Nanobody swaps against a YtkA-like domain

The target is a YtkA-like domain-containing protein from unclassified Gammaproteobacteria, possibly one domain of a longer chain: MLKKFVVLFFISSTCASAQSIAPNLETISQHGYIIKIFSELSPITINNIHNWIINIEDSNYNPISDLTINVYGGMPVHSHGLPTNPKVTSQILPGVYKLEGIKFHMAGEWEIVMEIKKDNSTDIAKIIFDIK

The starting binder is a nanobody (VHH) of 113 residues: EVQLVESGGGVVQPGGSLRLSCVASRISFSLDDMAWYRQTPGNQRDWLATIDDNGDTFYADSVKGRFTVSRDNAKNTVYLQMNSLRPEDTALYYCRDNSRAYWGQGTLVTVSS

The two are predicted to dock like this:
């Protein structure tokens, strides 16, 4: 009797348990949407073009898909906007959007304004933070 | 350290009214979106209302028509006028600076006969 030894490859598929990763920035929209920003550049430094991941959930923590998101920025103390024109280029997952091409050219206090559109509705979110 | 301090909570009968205040220190919030939340034990904080820097207001369906948010930038203060209160409005009420992600400490509102 030949006993065949079956070598089982143990593929350790660790389902990544959802670990809470702290966002670089966060805000709440005027209609109560929860907005978390994960920056490719951490910390965010001046004169470096980079990308953001924007996570948007409703007030019940359900992801919000199929949004049109326009991003503007400026320094409240200065008459300057962003030195680039960042764009949301894709929705990677439900409620997860990629913003490409953001850059901050001055240290100081910045304001980012997000215009969030779905159907005939427009929502606004603001983030106020310092760049060192 | 930036602080948001809520006040004006208390015990009120159903159908009654309360006015909450939230005073900010060590920052001006005149450019900021300010909001009110409430929380019951064992639950997440519920968004109630937002007021923007221009004074435009936004409400959750559960409080629309009964609650009014307002601001006085000269006093660095945000208000929540609560009318026609119900037992289900019993909660810890929080002020938040949504633009800067600062929370207040909360003020308790109890609606009971």
């Amino acid at each position: 009797m030949l006993k065949k030894f079956v070598v089982l490859f143990f593929i350790s598929s660790t389902c990544a348990s959802a670990q809470s990763i702290a966002p670089n920035l966060e805000t709440i929209s005027q209609h109560g949407y929860i907005i978390k920003i994960f920056s490719e550049l951490s910390p965010i430094t001046i004169n470096n073009i980079h990308n953001w991941i924007i996570n948007i959930e409703d007030s019940n923590y359900n992801p919000i898909s199929d949004l049109t998101i326009n991003v503007y920025g400026g320094m409240p103390v200065h008459s300057h906007g962003l030195p680039t024109n960042p764009k949301v280029t894709s929705q990677i997952l439900p409620g997860v959007y990629k913003l490409e091409g953001i850059k901050f050219h001055m240290a100081g206090e910045w304001e980012i304004v997000m215009e969030i559109k779905k159907d005939n509705s427009t929502d606004i979110a603001k983030i106020i933070f310092d760049i060192k | 350290e930036v602080q948001l301090v809520e006040s004006g909570g208390g015990v009120v009968q159903p159908g009654g009214s309360l006015r909450l205040s939230c005073v900010a220190s060590r920052i001006s919030f005149s450019l900021d979106d300010m909001a009110w939340y409430r929380q019951t034990p064992g639950n997440q904080r519920d968004w109630l209302a937002t007021i923007d820097d221009n004074g435009d207001t936004f409400y959750a369906d559960s409080v629309k028509g009964r609650f009014t948010v307002s601001r006085d930038n000269a006093k660095n203060t945000v208000y929540l006028q609560m009318n026609s209160l119900r037992p289900e409005d019993t909660a810890l009420y929080y002020c938040r600076d949504n633009s800067r992600a600062y929370w207040g400490q909360g003020t308790l509102v109890t609606v009971s006969s």

The site on the target includes strand residues Glu26 to Ser29, Gly32, Glu109, Glu111 and Lys126 to Ile128, along with loop residues Gln30, His31, Ser59 and Tyr61 and the helical Pro76. Numbering runs sequentially along each chain and follows no antibody scheme. All structures and binding effects described here are computed, and none is measured. Every swap is made in the nanobody and compared with the current lead, which at first is the starting design.

The first design, D52K in CDR2, comes out far behind in the prediction. The binder's Asp52 forms a hydrogen bond with the target's Gln30, but with lysine there the complex cannot be placed reliably, so no new contacts can be read. A long, positive side chain may suit this spot poorly.

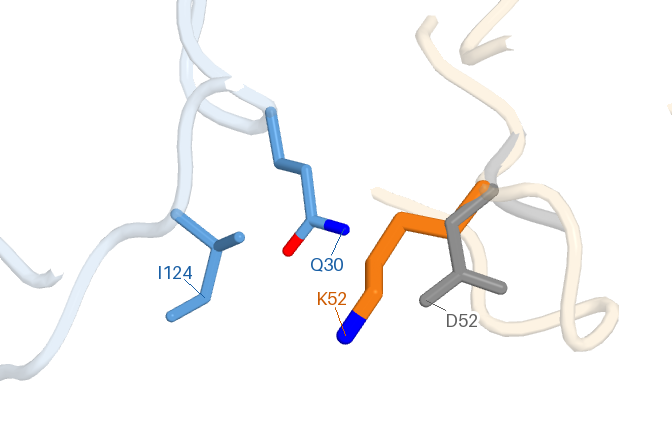
D52K is laid onto the earlier design's pose near the target's Gln30 and Ile124, with the old side chain in gray, the new one in orange and target residues in blue. Throughout, dashed lines are the polar contacts of just the one model drawn; the text counts only contacts that most of the models share.

With D52I, predicted affinity is about unchanged. Isoleucine cannot make the aspartate's hydrogen bond and rests against the target's Gln30 instead. Elsewhere the binder's Trp47 loses contact with the target's His31 and Gly32, and its Thr50 loses a hydrogen bond to the Gln30 backbone. The even result suggests that position 52 does not need a negative charge. The starting design remains the current lead.

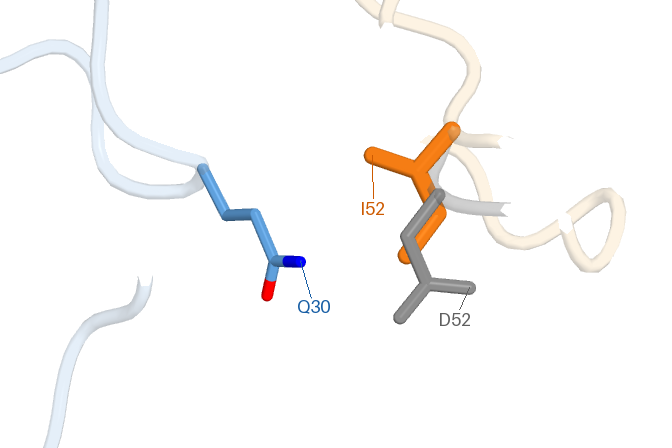
D52I is shown beside the target's Gln30.

N98G, in CDR3, is computed to be favorable and becomes the current lead. The binder's Asn98 has a backbone hydrogen bond to the target's Thr27 and lies against Ile28. Glycine gives up the Ile28 contact but bonds to Thr27 backbone to backbone, and the pose shifts. The binder's framework Tyr37 now meets the target's Gly32 and Ser59, with a hydrogen bond to the Gly32 backbone. In exchange, the binder loses the contact of Gln44 with the target's Tyr61 and the backbone bonds of Leu31 and Ser99 to the target's Lys126 and Ile128, respectively. One reading is that asparagine is a little bulky for a position so close to the target strand.

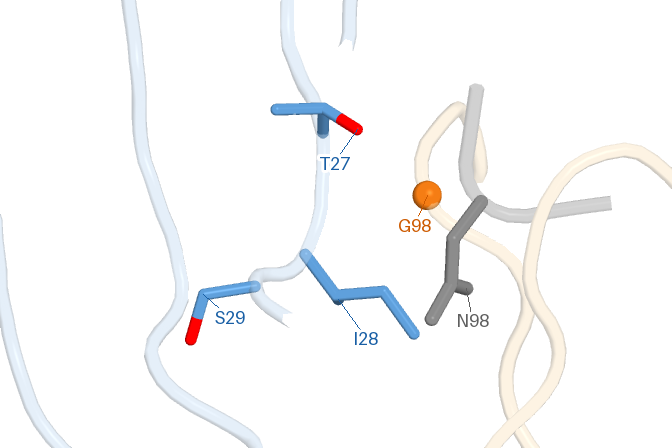
N98G is shown with the target's Thr27, Ile28 and Ser29.

G98A follows at the same position, and computed binding goes up again. Alanine keeps a backbone hydrogen bond to the target's Thr27 and restores contact with Ile28. The pose shifts once more, and the binder's Tyr37 leaves the target's Gly32 and Ser59 for Ile28. The binder's Leu31 regains its bond to the target's Lys126, and Gln44 returns to the target's Tyr61. A methyl group plausibly offers the isoleucine a nonpolar partner without crowding it, and alanine also makes a loop less flexible than glycine does. Ala98 is carried forward in the current lead.

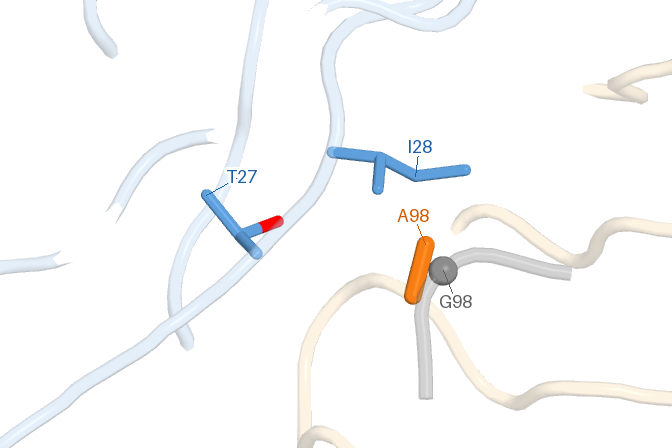
G98A is shown with the target's Thr27 and Ile28.

The CDR1 swap L31E ranks far lower. Leucine and glutamate both make the backbone hydrogen bond to the target's Lys126, so that contact does not explain the drop. The target's Pro76 and Ile128 are close by, and a carboxylate may be costly to hold near these nonpolar residues.

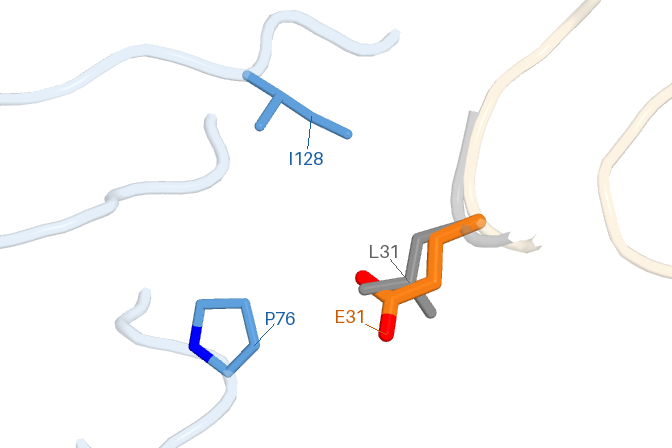
L31E is shown with the target's Pro76 and Ile128.

Predicted affinity is much lower for F58R, in CDR2. The binder's Phe58 sits against the target's Gln30 and His31. Arginine touches both and adds a hydrogen bond to His31, so the contacts alone would not suggest a loss. The flat, rigid ring may cover this loop better than a flexible, charged chain that must shed water to settle there.

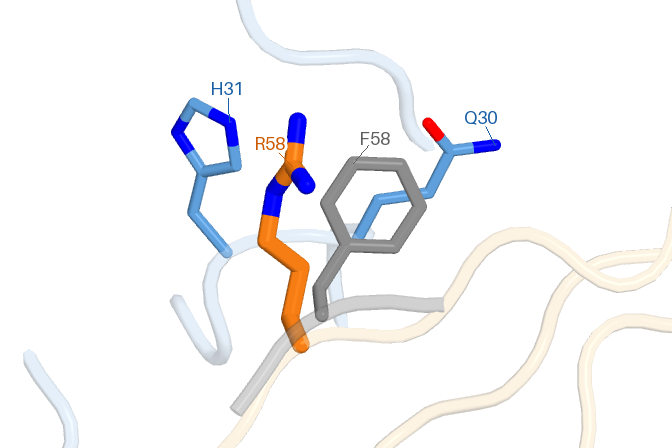
F58R is shown with the target's Gln30 and His31.

A98K is computed to be strongly unfavorable. Where the binder's Ala98 bonds to the target's Thr27 and nestles against Ile28, lysine leaves the complex without a dependable arrangement. Taken with asparagine, glycine and alanine, the result suggests limited room here, although lysine's charge could also contribute.

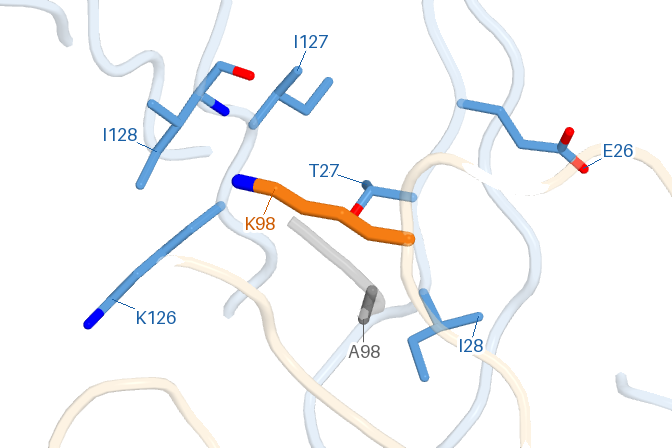
A98K is shown among the target's Glu26, Thr27, Ile28, Lys126, Ile127 and Ile128.

With R100L in CDR3, computed binding goes down sharply. The binder's Arg100 forms a salt bridge with the target's Glu109 while lying along Ile128. Leucine could in principle supply the nonpolar contact, but it cannot pair with a carboxylate. The modelled docking is too uncertain to show what it does, so the missing salt bridge is a likely cause rather than a demonstrated one.

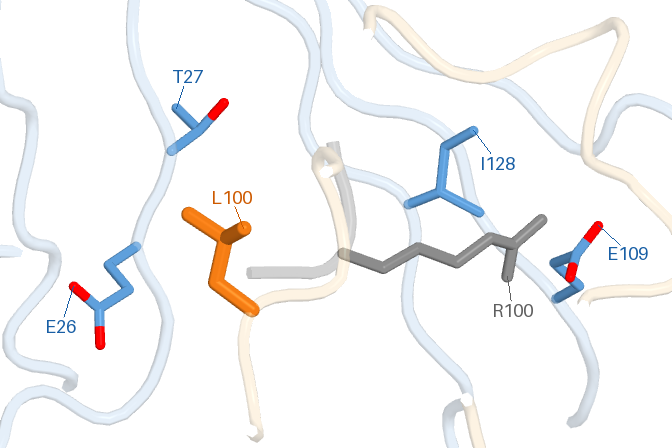
R100L is laid onto the earlier design's pose, with the target's Glu26, Thr27, Glu109 and Ile128.

The next design, D52E, ranks well below the current lead, by a large margin. Glutamate keeps the charge of the binder's Asp52 and adds one methylene, yet the pose that holds the hydrogen bond to the target's Gln30 gives way to no trustworthy alternative. Since lysine and glutamate carry opposite charges and both fare badly, their shared length may be the trouble.

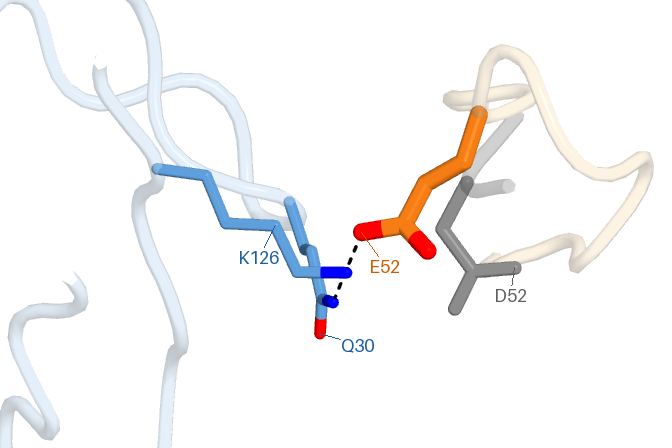
D52E is shown with the target's Gln30 and Lys126.

F58S comes out far behind in the prediction. Of the phenylalanine's contacts with the target's Gln30 and His31, serine retains the one with His31, and it hydrogen-bonds to the Gln30 backbone. The binder's Thr50 loses its own bond to that backbone, while its Asp52 comes to rest against Gln30. A small polar residue and a long charged one have now both added a hydrogen bond at position 58 and lost ground, which points to the aromatic surface as the useful feature.

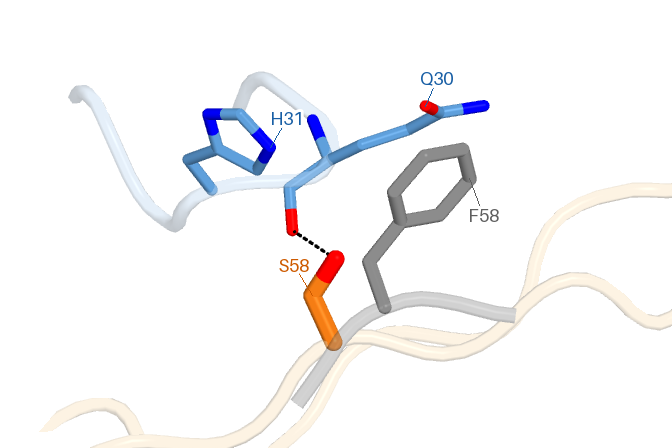
F58S is shown with the target's Gln30 and His31.

For R100K, predicted affinity is lower. Lysine preserves the positive charge and the contact with the target's Ile128, but the salt bridge to the target's Glu109 is gone. Arginine's longer reach and broad guanidinium group probably let it serve both partners at once. The penalty is smaller than for leucine, consistent with some benefit from the charge alone.

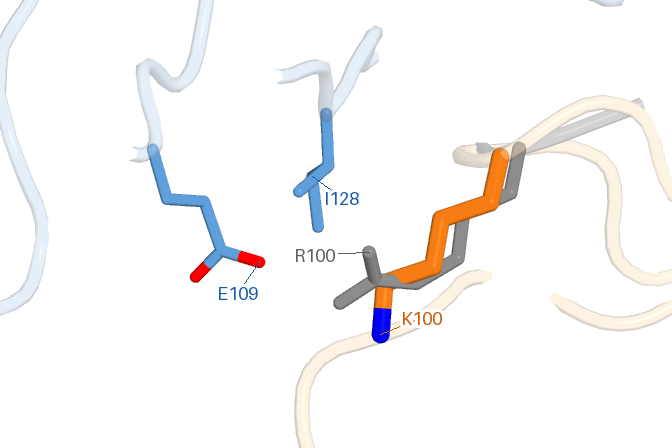
R100K is shown with the target's Glu109 and Ile128.

D52N comes out ahead in the prediction and becomes the current lead, with Ala98 retained. The binder's Asp52 hydrogen-bonds to the target's Gln30, whereas asparagine only grazes it, so the contacts do not account for the gain. Removing a charge at nearly constant size may ease the cost of burying this side chain. That would fit the whole series: bulkier, neutral isoleucine breaks even, and the longer charged residues do much worse.

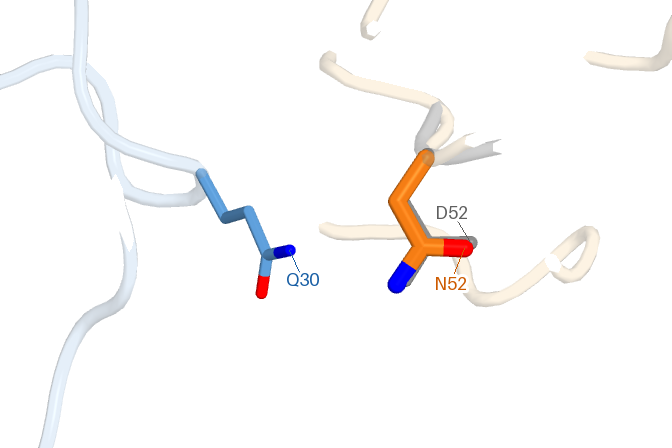
D52N is shown beside the target's Gln30.

The CDR2 swap D56K leaves computed binding essentially level. Neither aspartate nor lysine at this binder position holds a lasting contact with the target, which probably explains why even a charge reversal matters so little. The current lead keeps Asp56.

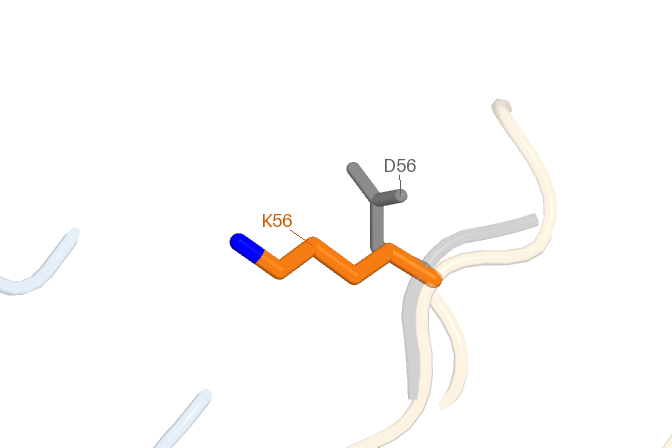
D56K is shown with no target residue close enough to be drawn.

D32W, in CDR1, is computed to be highly unfavorable. The binder's Asp32 only brushes the target's Ile128, and tryptophan finds no stable partner at all. Next door, the binder's Leu31 loses both its contact with the target's Pro76 and its backbone bond to the target's Lys126, although the binder's Asp33 gains a salt bridge to that lysine. The large ring seems to unsettle the loop without adding useful surface.

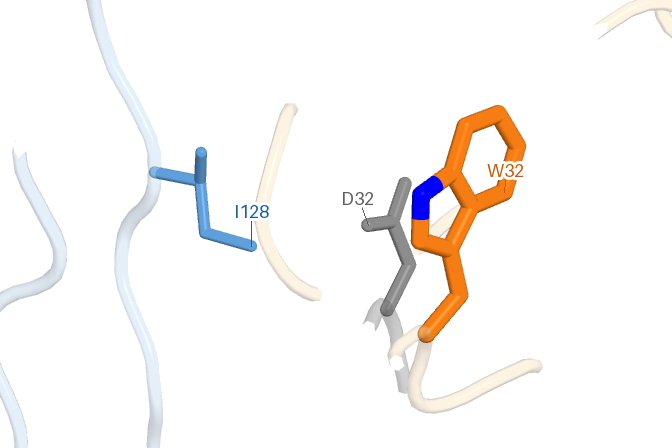
D32W is shown with the target's Ile128.

The CDR3 swap S99D ranks lower than the current lead. The binder's Ser99 touches the target's Ile128 and bonds to it backbone to backbone. Aspartate keeps all of this and also reaches the target's Lys126, forming a salt bridge. The binder's Asp33 gains a salt bridge to the same lysine and a hydrogen bond to the target's Gln30, but the binder's Leu31 and Ala101 part from the target's Pro76 and Glu26, respectively. The new charge pairs apparently fail to make up for those losses, perhaps because the binder's Asp53 already pairs with Lys126 in the current lead.

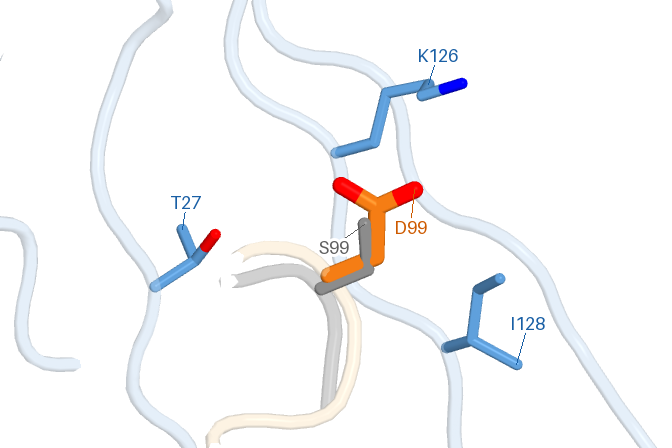
S99D is shown with the target's Thr27, Lys126 and Ile128.

The best design overall is D52N/N98A, with position 98 reached by way of glycine. It ranks far higher than the starting design, and its interface is predicted with confidence. Its sequence is: EVQLVESGGGVVQPGGSLRLSCVASRISFSLDDMAWYRQTPGNQRDWLATINDNGDTFYADSVKGRFTVSRDNAKNTVYLQMNSLRPEDTALYYCRDASRAYWGQGTLVTVSS

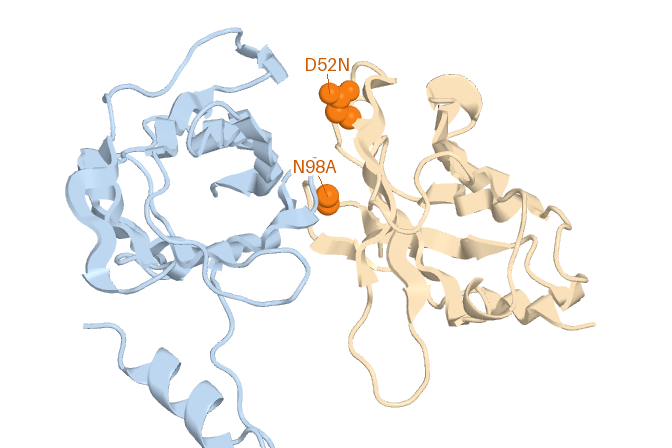
The whole final complex is shown with the target in pale blue, the binder in pale orange and the side chains changed by D52N/N98A as orange spheres.

Against this target, the predictions favor a CDR3 that lies close along the strands. Binder position 98 does best with a small side chain, alanine above glycine, bonding through its backbone to the target's Thr27 and touching Ile28. Serine is preferred to aspartate at 99, against the target's Ile128, and arginine at 100 spans the target's Ile128 and Glu109. In CDR2, they favor phenylalanine at 58 over the target's Gln30 and His31, and compact, neutral asparagine at 52, while 56 appears indifferent to charge. In CDR1, they favor keeping Leu31 by the target's Pro76 and Lys126.

Other binder residues support the modelled interface but are untested by swaps. Asp53 and Arg96 form salt bridges with the target's Lys126 and Glu26, respectively, Thr50 holds the target's Gln30, and Ala101 touches the target's Glu26. From the framework, Tyr37 meets the target's Ile28, Gln44 and Arg45 meet its Tyr61, and Trp47 covers its His31, Gly32 and Ser59.

The predictions argue against long charged side chains at binder positions 52 and 98, acids at 31 and 99, tryptophan at 32, and giving up Phe58 or Arg100. They also caution against judging a swap by an added hydrogen bond or salt bridge, since at positions 58 and 99 those additions come with lower computed binding.